Student: The target is a viral hydroxyacid dehydrogenase: MQFSVLKAKAVELDEFFLEMYVGGKRQFIQATVTPGKWEPQITDRHRTQLAEALGGKPHLVIYDRTNERIFAVQPRFVNSIQPLNSVF

The starting nanobody, numbered sequentially, is: QVQLVESGGGLVQAGGSLRLSCAASGSISSAKVLGWYRQAPGKQRELVAAINSVGSIYYADSVKGRFTLSRDNAKNTVYLQMNSLKPEDTAVYYCNVYLSRGYWGQGTQVTVSS

Modelled complex:
């Protein structure tokens, strides 16, 4: 998926399922770009550290609710992004 | 605050069945998403089955046709019926309910022997 498409959809939906394909394994994660009051907040430090670790590769920083971590999603691994109330 | 308590896990032979229950201390009728995850040793937590606010149900490909997710809003309970169990289904199973925030149970161990 293109980064601009992923980012625009993630901002529009706010809360979503990501269908990802990493190492030949299909995964769904529940995530948000705006963590709630009781969730870890995404800071500028997180964004800088993740960007450095990825060496400038395109990515979206999210709170991964499934694994309870702040995570950098690379668009090339994203198959679909769907609202939480999607028809499956 | 909502507390979730899982039950129904245990040791079962391959081909057997188990029914997991997740009792919530408060209403789950307005949940955005609810369902079950599992985590085997040394692996990431994996979504097994989830139902959303419009009643649509997702199943992981590895469990389709064998597992059935259901809910009973009057009892504030979520169920996972697991049939035709395989050794690969061995994991700790966690109930998850997303209301205004996420709630997780303590987990229940499912062990499938060959």
């Amino acid at each position: 998926m293109q980064f601009s498409v992923l980012k625009a959809k993630a901002v529009e939906l706010d809360e979503f399922f990501l269908e990802m394909y990493v190492g030949g394994k299909r995964q769904f994660i529940q995530a948000t770009v705006t963590p709630g009051k009781w969730e870890p907040q995404i800071t500028d430090r997180h964004r800088t550290q993740l960007a450095e670790a990825l060496g400038g590769k395109p990515h979206l920083v999210i709170y991964d609710r499934t694994n309870e971590r702040i995570f950098a999603v690379q668009p090339r691994f994203v198959n679909s992004i769907q609202p939480l109330n999607s028809v499956f | 605050q909502v507390q979730l308590v899982e039950s129904g896990g245990g040791l079962v032979q391959a081909g057997g069945s188990l029914r997991l229950s997740c009792a919530a201390s408060g209403s789950i009728s307005s949940a955005k998403v609810l369902g079950w995850y599992r985590q085997a040793p040394g692996k990431q937590r994996e979504l097994v089955a989830a139902i959303n606010s419009v009643g649509s149900i997702y199943y992981a490909d590895s469990v389709k046709g064998r597992f059935t997710l259901s809910r009973d809003n009057a009892k504030n309970t979520v169920y996972l019926q697991m049939n035709s169990l395989k050794p690969e289904d061995t994991a700790v199973y966690y109930c998850n309910v997303y209301l205004s925030r996420g709630y997780w149970g303590q987990g229940t161990q499912v062990t499938v022997s060959s």

Tutor: Every structure and outcome here comes from comparing computed models, with nothing measured.

Student: Where does R101Q land relative to the starting design?

Tutor: On par, by prediction. R101, in the binder's CDR3, rests against the target's W38. Glutamine keeps that packing and adds a hydrogen bond, so the charge seems dispensable. The start remains the working design.

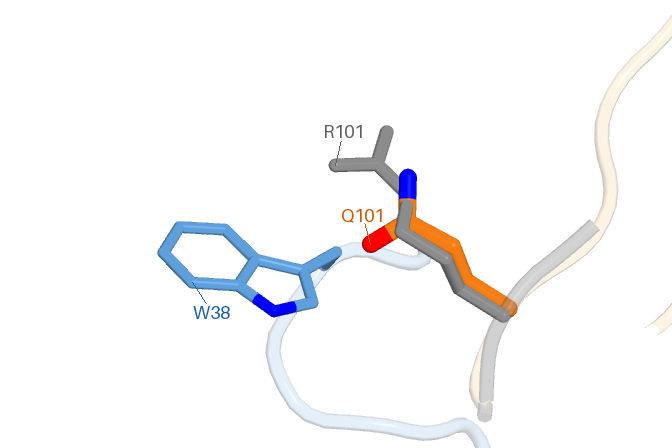
R101Q beside the target's W38, with the old side chain gray, the new one orange and target residues blue. Throughout, dashed lines are the polar contacts of just the one model drawn; the text goes by what most predictions agree on, which may be fewer bonds.

Student: Is predicted binding tighter or looser after K32R?

Tutor: Neither, really. Lysine and arginine at this CDR1 position both form a salt bridge with the target's E15, so either positive group appears to serve. K32 stays.

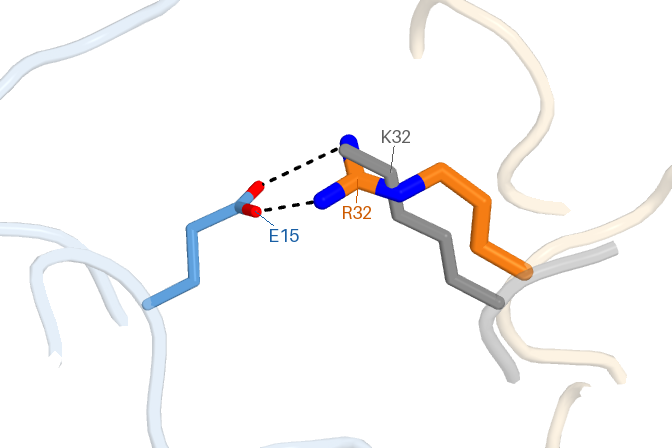
K32R and the target's E15.

Student: Would N52W help or hurt the interaction?

Tutor: It is predicted to hurt. N52, in CDR2, lies against the target's N85 and F88 and hydrogen-bonds to the S86 backbone. Tryptophan yields no reliable pose, so its contacts are unknown, though a large, rigid ring may fit poorly here.

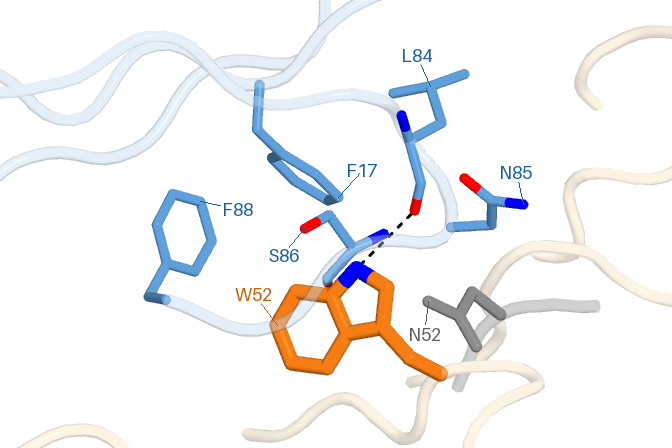
N52W with target residues F17, L84, N85, S86 and F88.

Student: Up, down or flat: how does Y58W affect modelled binding?

Tutor: Flat. Both rings at this CDR2 position pack against the target's F28 and F88. The larger one finds no new partner, and tyrosine stays.

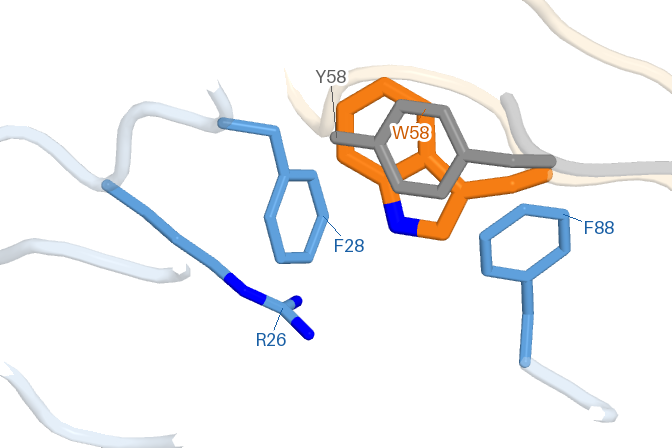
Y58W with target residues R26, F28 and F88.

Student: Does the I57D mutant gain or lose predicted affinity?

Tutor: Neither. Isoleucine and aspartate only graze the target's F88, which probably explains why such a big chemical change in CDR2 matters so little. We keep I57.

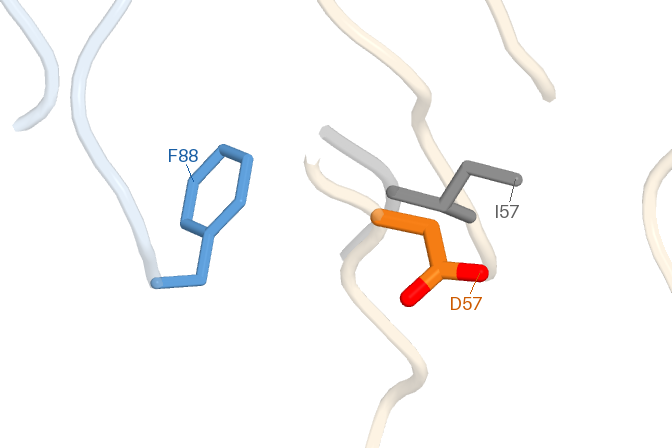
I57D near the target's F88.

Student: Where does N52K land against the working design?

Tutor: About level in the model. Lysine keeps the S86 backbone bond and the F88 contact, leaves N85, and reaches the target's F17, L84 and P83 backbone. Its flexible chain seems to fit where tryptophan struggles, but the extra contacts bring no clear benefit, so N52 stays.

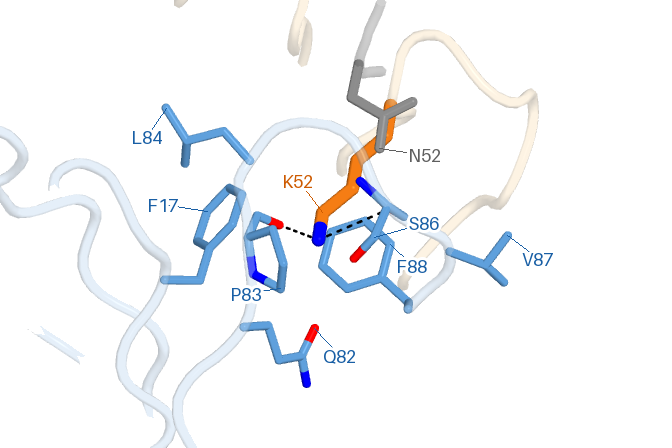
N52K among target residues F17, P83, L84, S86 and F88.

Student: Tighter or looser after G102T?

Tutor: Tighter, as predicted. This CDR3 glycine has no stable target contact, and threonine merely brushes the target's E39 and R65. Elsewhere, the binder's W104 settles against the target's T66, but that also happens in two neutral mutants, so the contacts don't really explain the gain. G102T joins the working design.

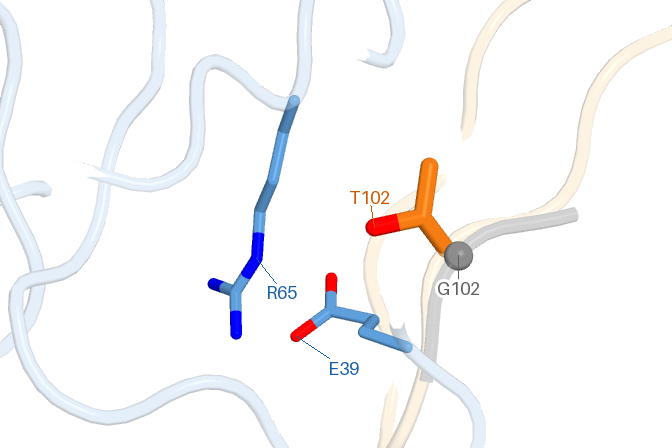
G102T near the target's E39 and R65.

Student: Would Y98R be expected to help or hurt?

Tutor: Help, and greatly. In CDR3, Y98 hydrogen-bonds to the target's E15 and R65 and packs against both, plus L84. Arginine trades these for a salt bridge with E15. That charge pairing apparently outweighs both the nearby positive R65 and the loss of hydrogen bonds from the binder's Y37 to the target's Q30 and T66. Y98R is carried forward.

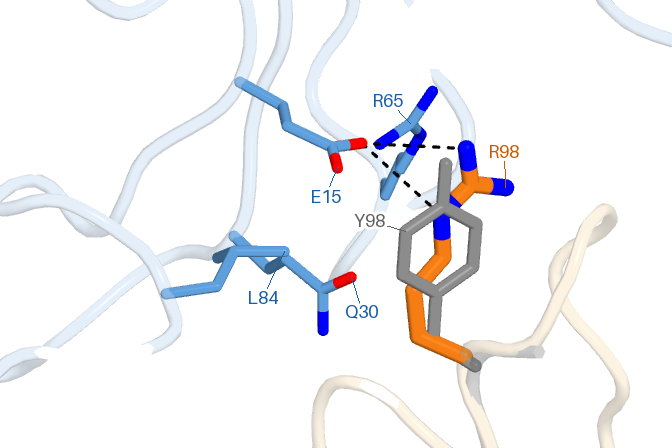
Y98R with target residues E15, Q30, R65 and L84.

Student: Up, down or flat for R101A?

Tutor: Predicted binding goes down. Alanine loses the packing against the target's W38. Since glutamine is tolerated earlier, the position seems to need enough length to reach that ring. R101 stays.

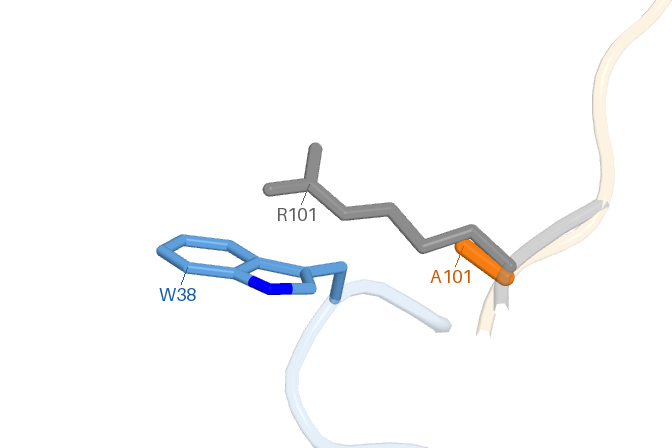
R101A and the target's W38.

Student: Does K32N gain or lose affinity?

Tutor: It loses a great deal of predicted affinity. K32 now pairs with the target's E15 and packs on L84, while the shorter, neutral asparagine hardly reaches either. Alongside K32R, this suggests a need for a long, positive side chain. We keep lysine.

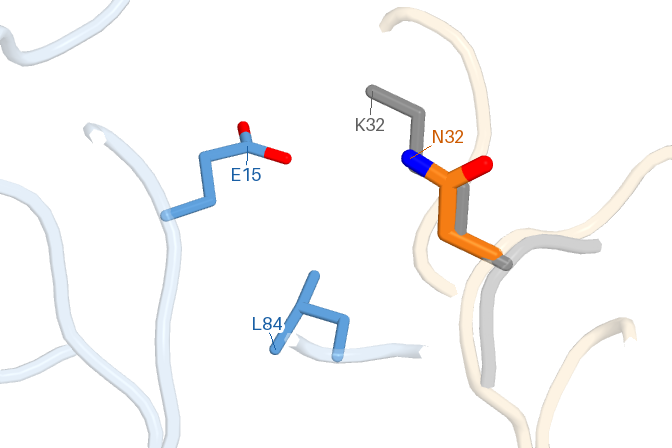
K32N with the target's E15 and L84.

Student: Where does S56D land?

Tutor: Far below the working design, by prediction. This CDR2 serine hydrogen-bonds to the backbone of the target's F88, whereas aspartate only rests against V87. The binder's N52 and V54 also lose contacts with the target's L84 and N85. A carboxylate cannot donate a hydrogen bond as serine can, which may unsettle this whole stretch. S56 stays.

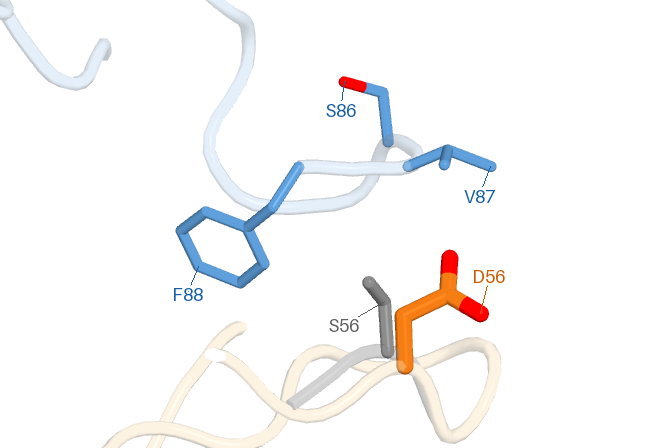
S56D beside target residues S86, V87 and F88.

Student: Tighter or looser after R98D?

Tutor: Much looser in the model. The salt bridge with the target's E15 gives way to two neighbouring negative charges, which probably repel. The binder's framework R45 also loses a backbone hydrogen bond with the target's N67. The mutation is dropped.

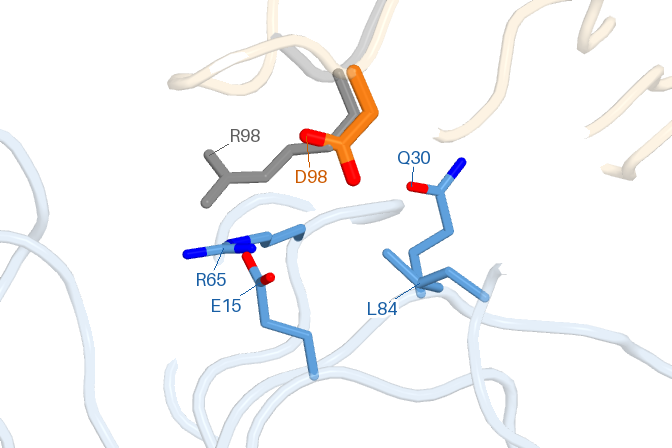
R98D with target residues E15, Q30, R65 and L84.

Student: Would R98L help or hurt?

Tutor: It is predicted to hurt badly. Leucine packs against the target's R65 without any charge clash, and the binder's Y37 regains its hydrogen bonds. But the E15 bridge is gone, and R45 loses its contacts with the target's T66 and N67. Avoiding repulsion seems a poor substitute for the charge pair, so R98 stays.

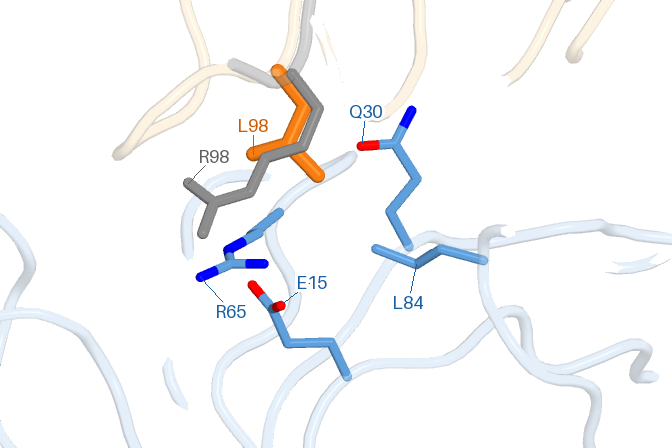
R98L with target residues E15, Q30, R65 and L84.

Student: Up, down or flat with Y58R?

Tutor: Up, in the prediction. Arginine preserves the packing against the target's F28 and F88 and adds a hydrogen bond to Q82. The binder's S56 also settles against V87 and F88. Arginine's flat, charged tip suits aromatic neighbours and can donate hydrogen bonds, which may explain its edge over both rings. Y58R enters the working design.

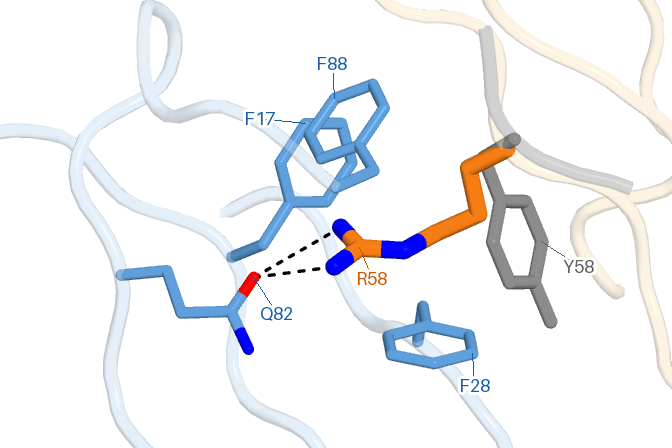
Y58R among target residues F17, F28, Q82 and F88.

Student: Does T102N gain or lose predicted affinity?

Tutor: Neither. Asparagine packs against the target's R65, which threonine only skims, while the binder's R98 loses its own packing there. The two changes may cancel, and threonine stays.

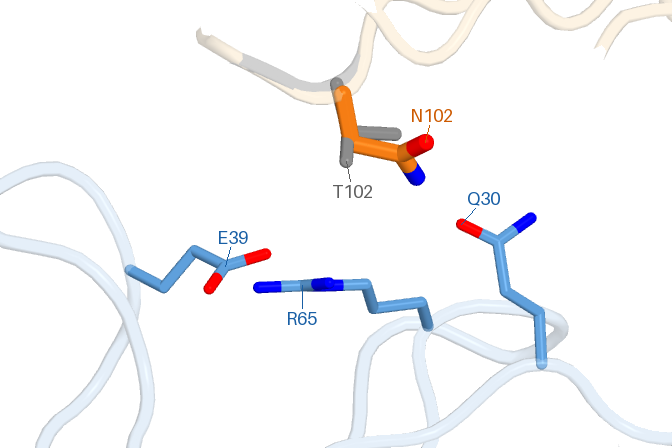
T102N near target residues Q30, E39 and R65.

Student: Where does R58E land?

Tutor: Below the working design, as modelled. Glutamate still packs against the target's F28 and F88, but gives up the Q82 bond. It forms a salt bridge with the target's R26 while the binder's D61 loses its own, so that bridge looks more like an exchange than an addition. R58 stays.

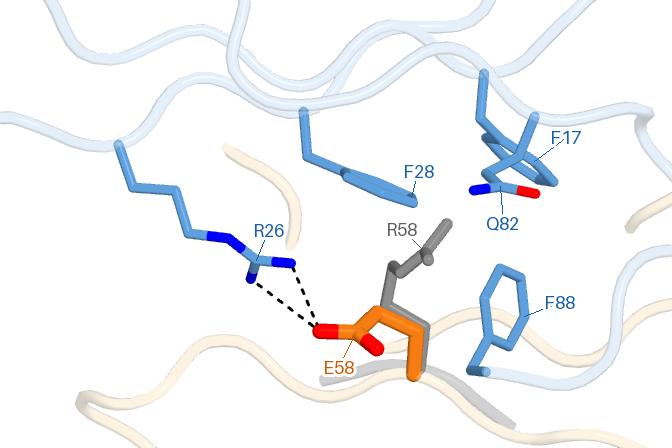
R58E with target residues R26, F28, Q82 and F88.

Student: Tighter or looser after R98L, now with R58 in place?

Tutor: Predicted binding is again much looser. Leucine keeps the packing on the target's R65 but forfeits the E15 bridge, and the binder's R45 again loses its contacts with T66 and N67. The improvement at 58 doesn't appear to make that charge pair dispensable.

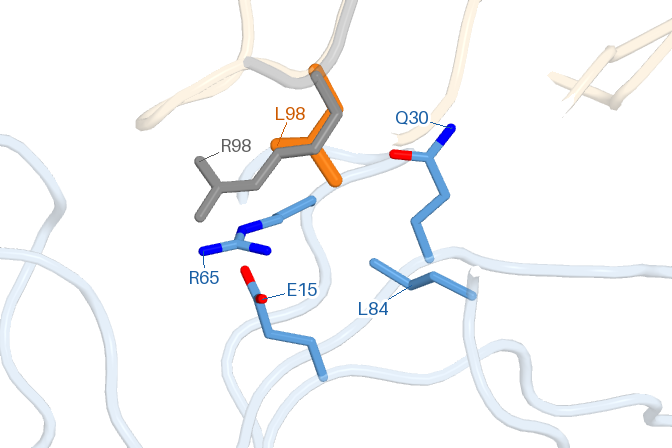
R98L in the R58 design, with target residues E15, Q30, R65 and L84.

Student: Which design is best overall?

Tutor: The one combining G102T, Y98R and Y58R, predicted to bind far better than the start: QVQLVESGGGLVQAGGSLRLSCAASGSISSAKVLGWYRQAPGKQRELVAAINSVGSIRYADSVKGRFTLSRDNAKNTVYLQMNSLKPEDTAVYYCNVRLSRTYWGQGTQVTVSS

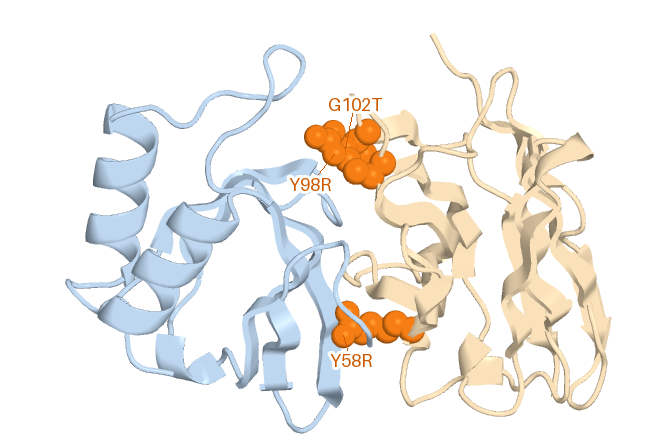
The final complex, with the target pale blue, the binder pale orange and side chains that differ from the start as orange spheres.

Student: What does this target want from a binder?

Tutor: Above all, the predictions favor long, positive side chains facing the target's E15: lysine or arginine at binder position 32, and arginine at 98. In CDR2, they favor arginine at 58, against the target's F28, F88 and Q82, with serine at 56 and asparagine or lysine at 52 bonding to the backbone of the target's tail. Position 101 needs enough reach to touch W38, and 102 does well with threonine or asparagine.

The binder's framework contributes too, though no mutant probes it: R45, E46 and D61 pair with the target's E68, K25 and R26, respectively.

The predictions argue against acidic residues at binder positions 56, 58 and 98, leucine at 98, tryptophan at 52, and shortening 32 to asparagine or 101 to alanine.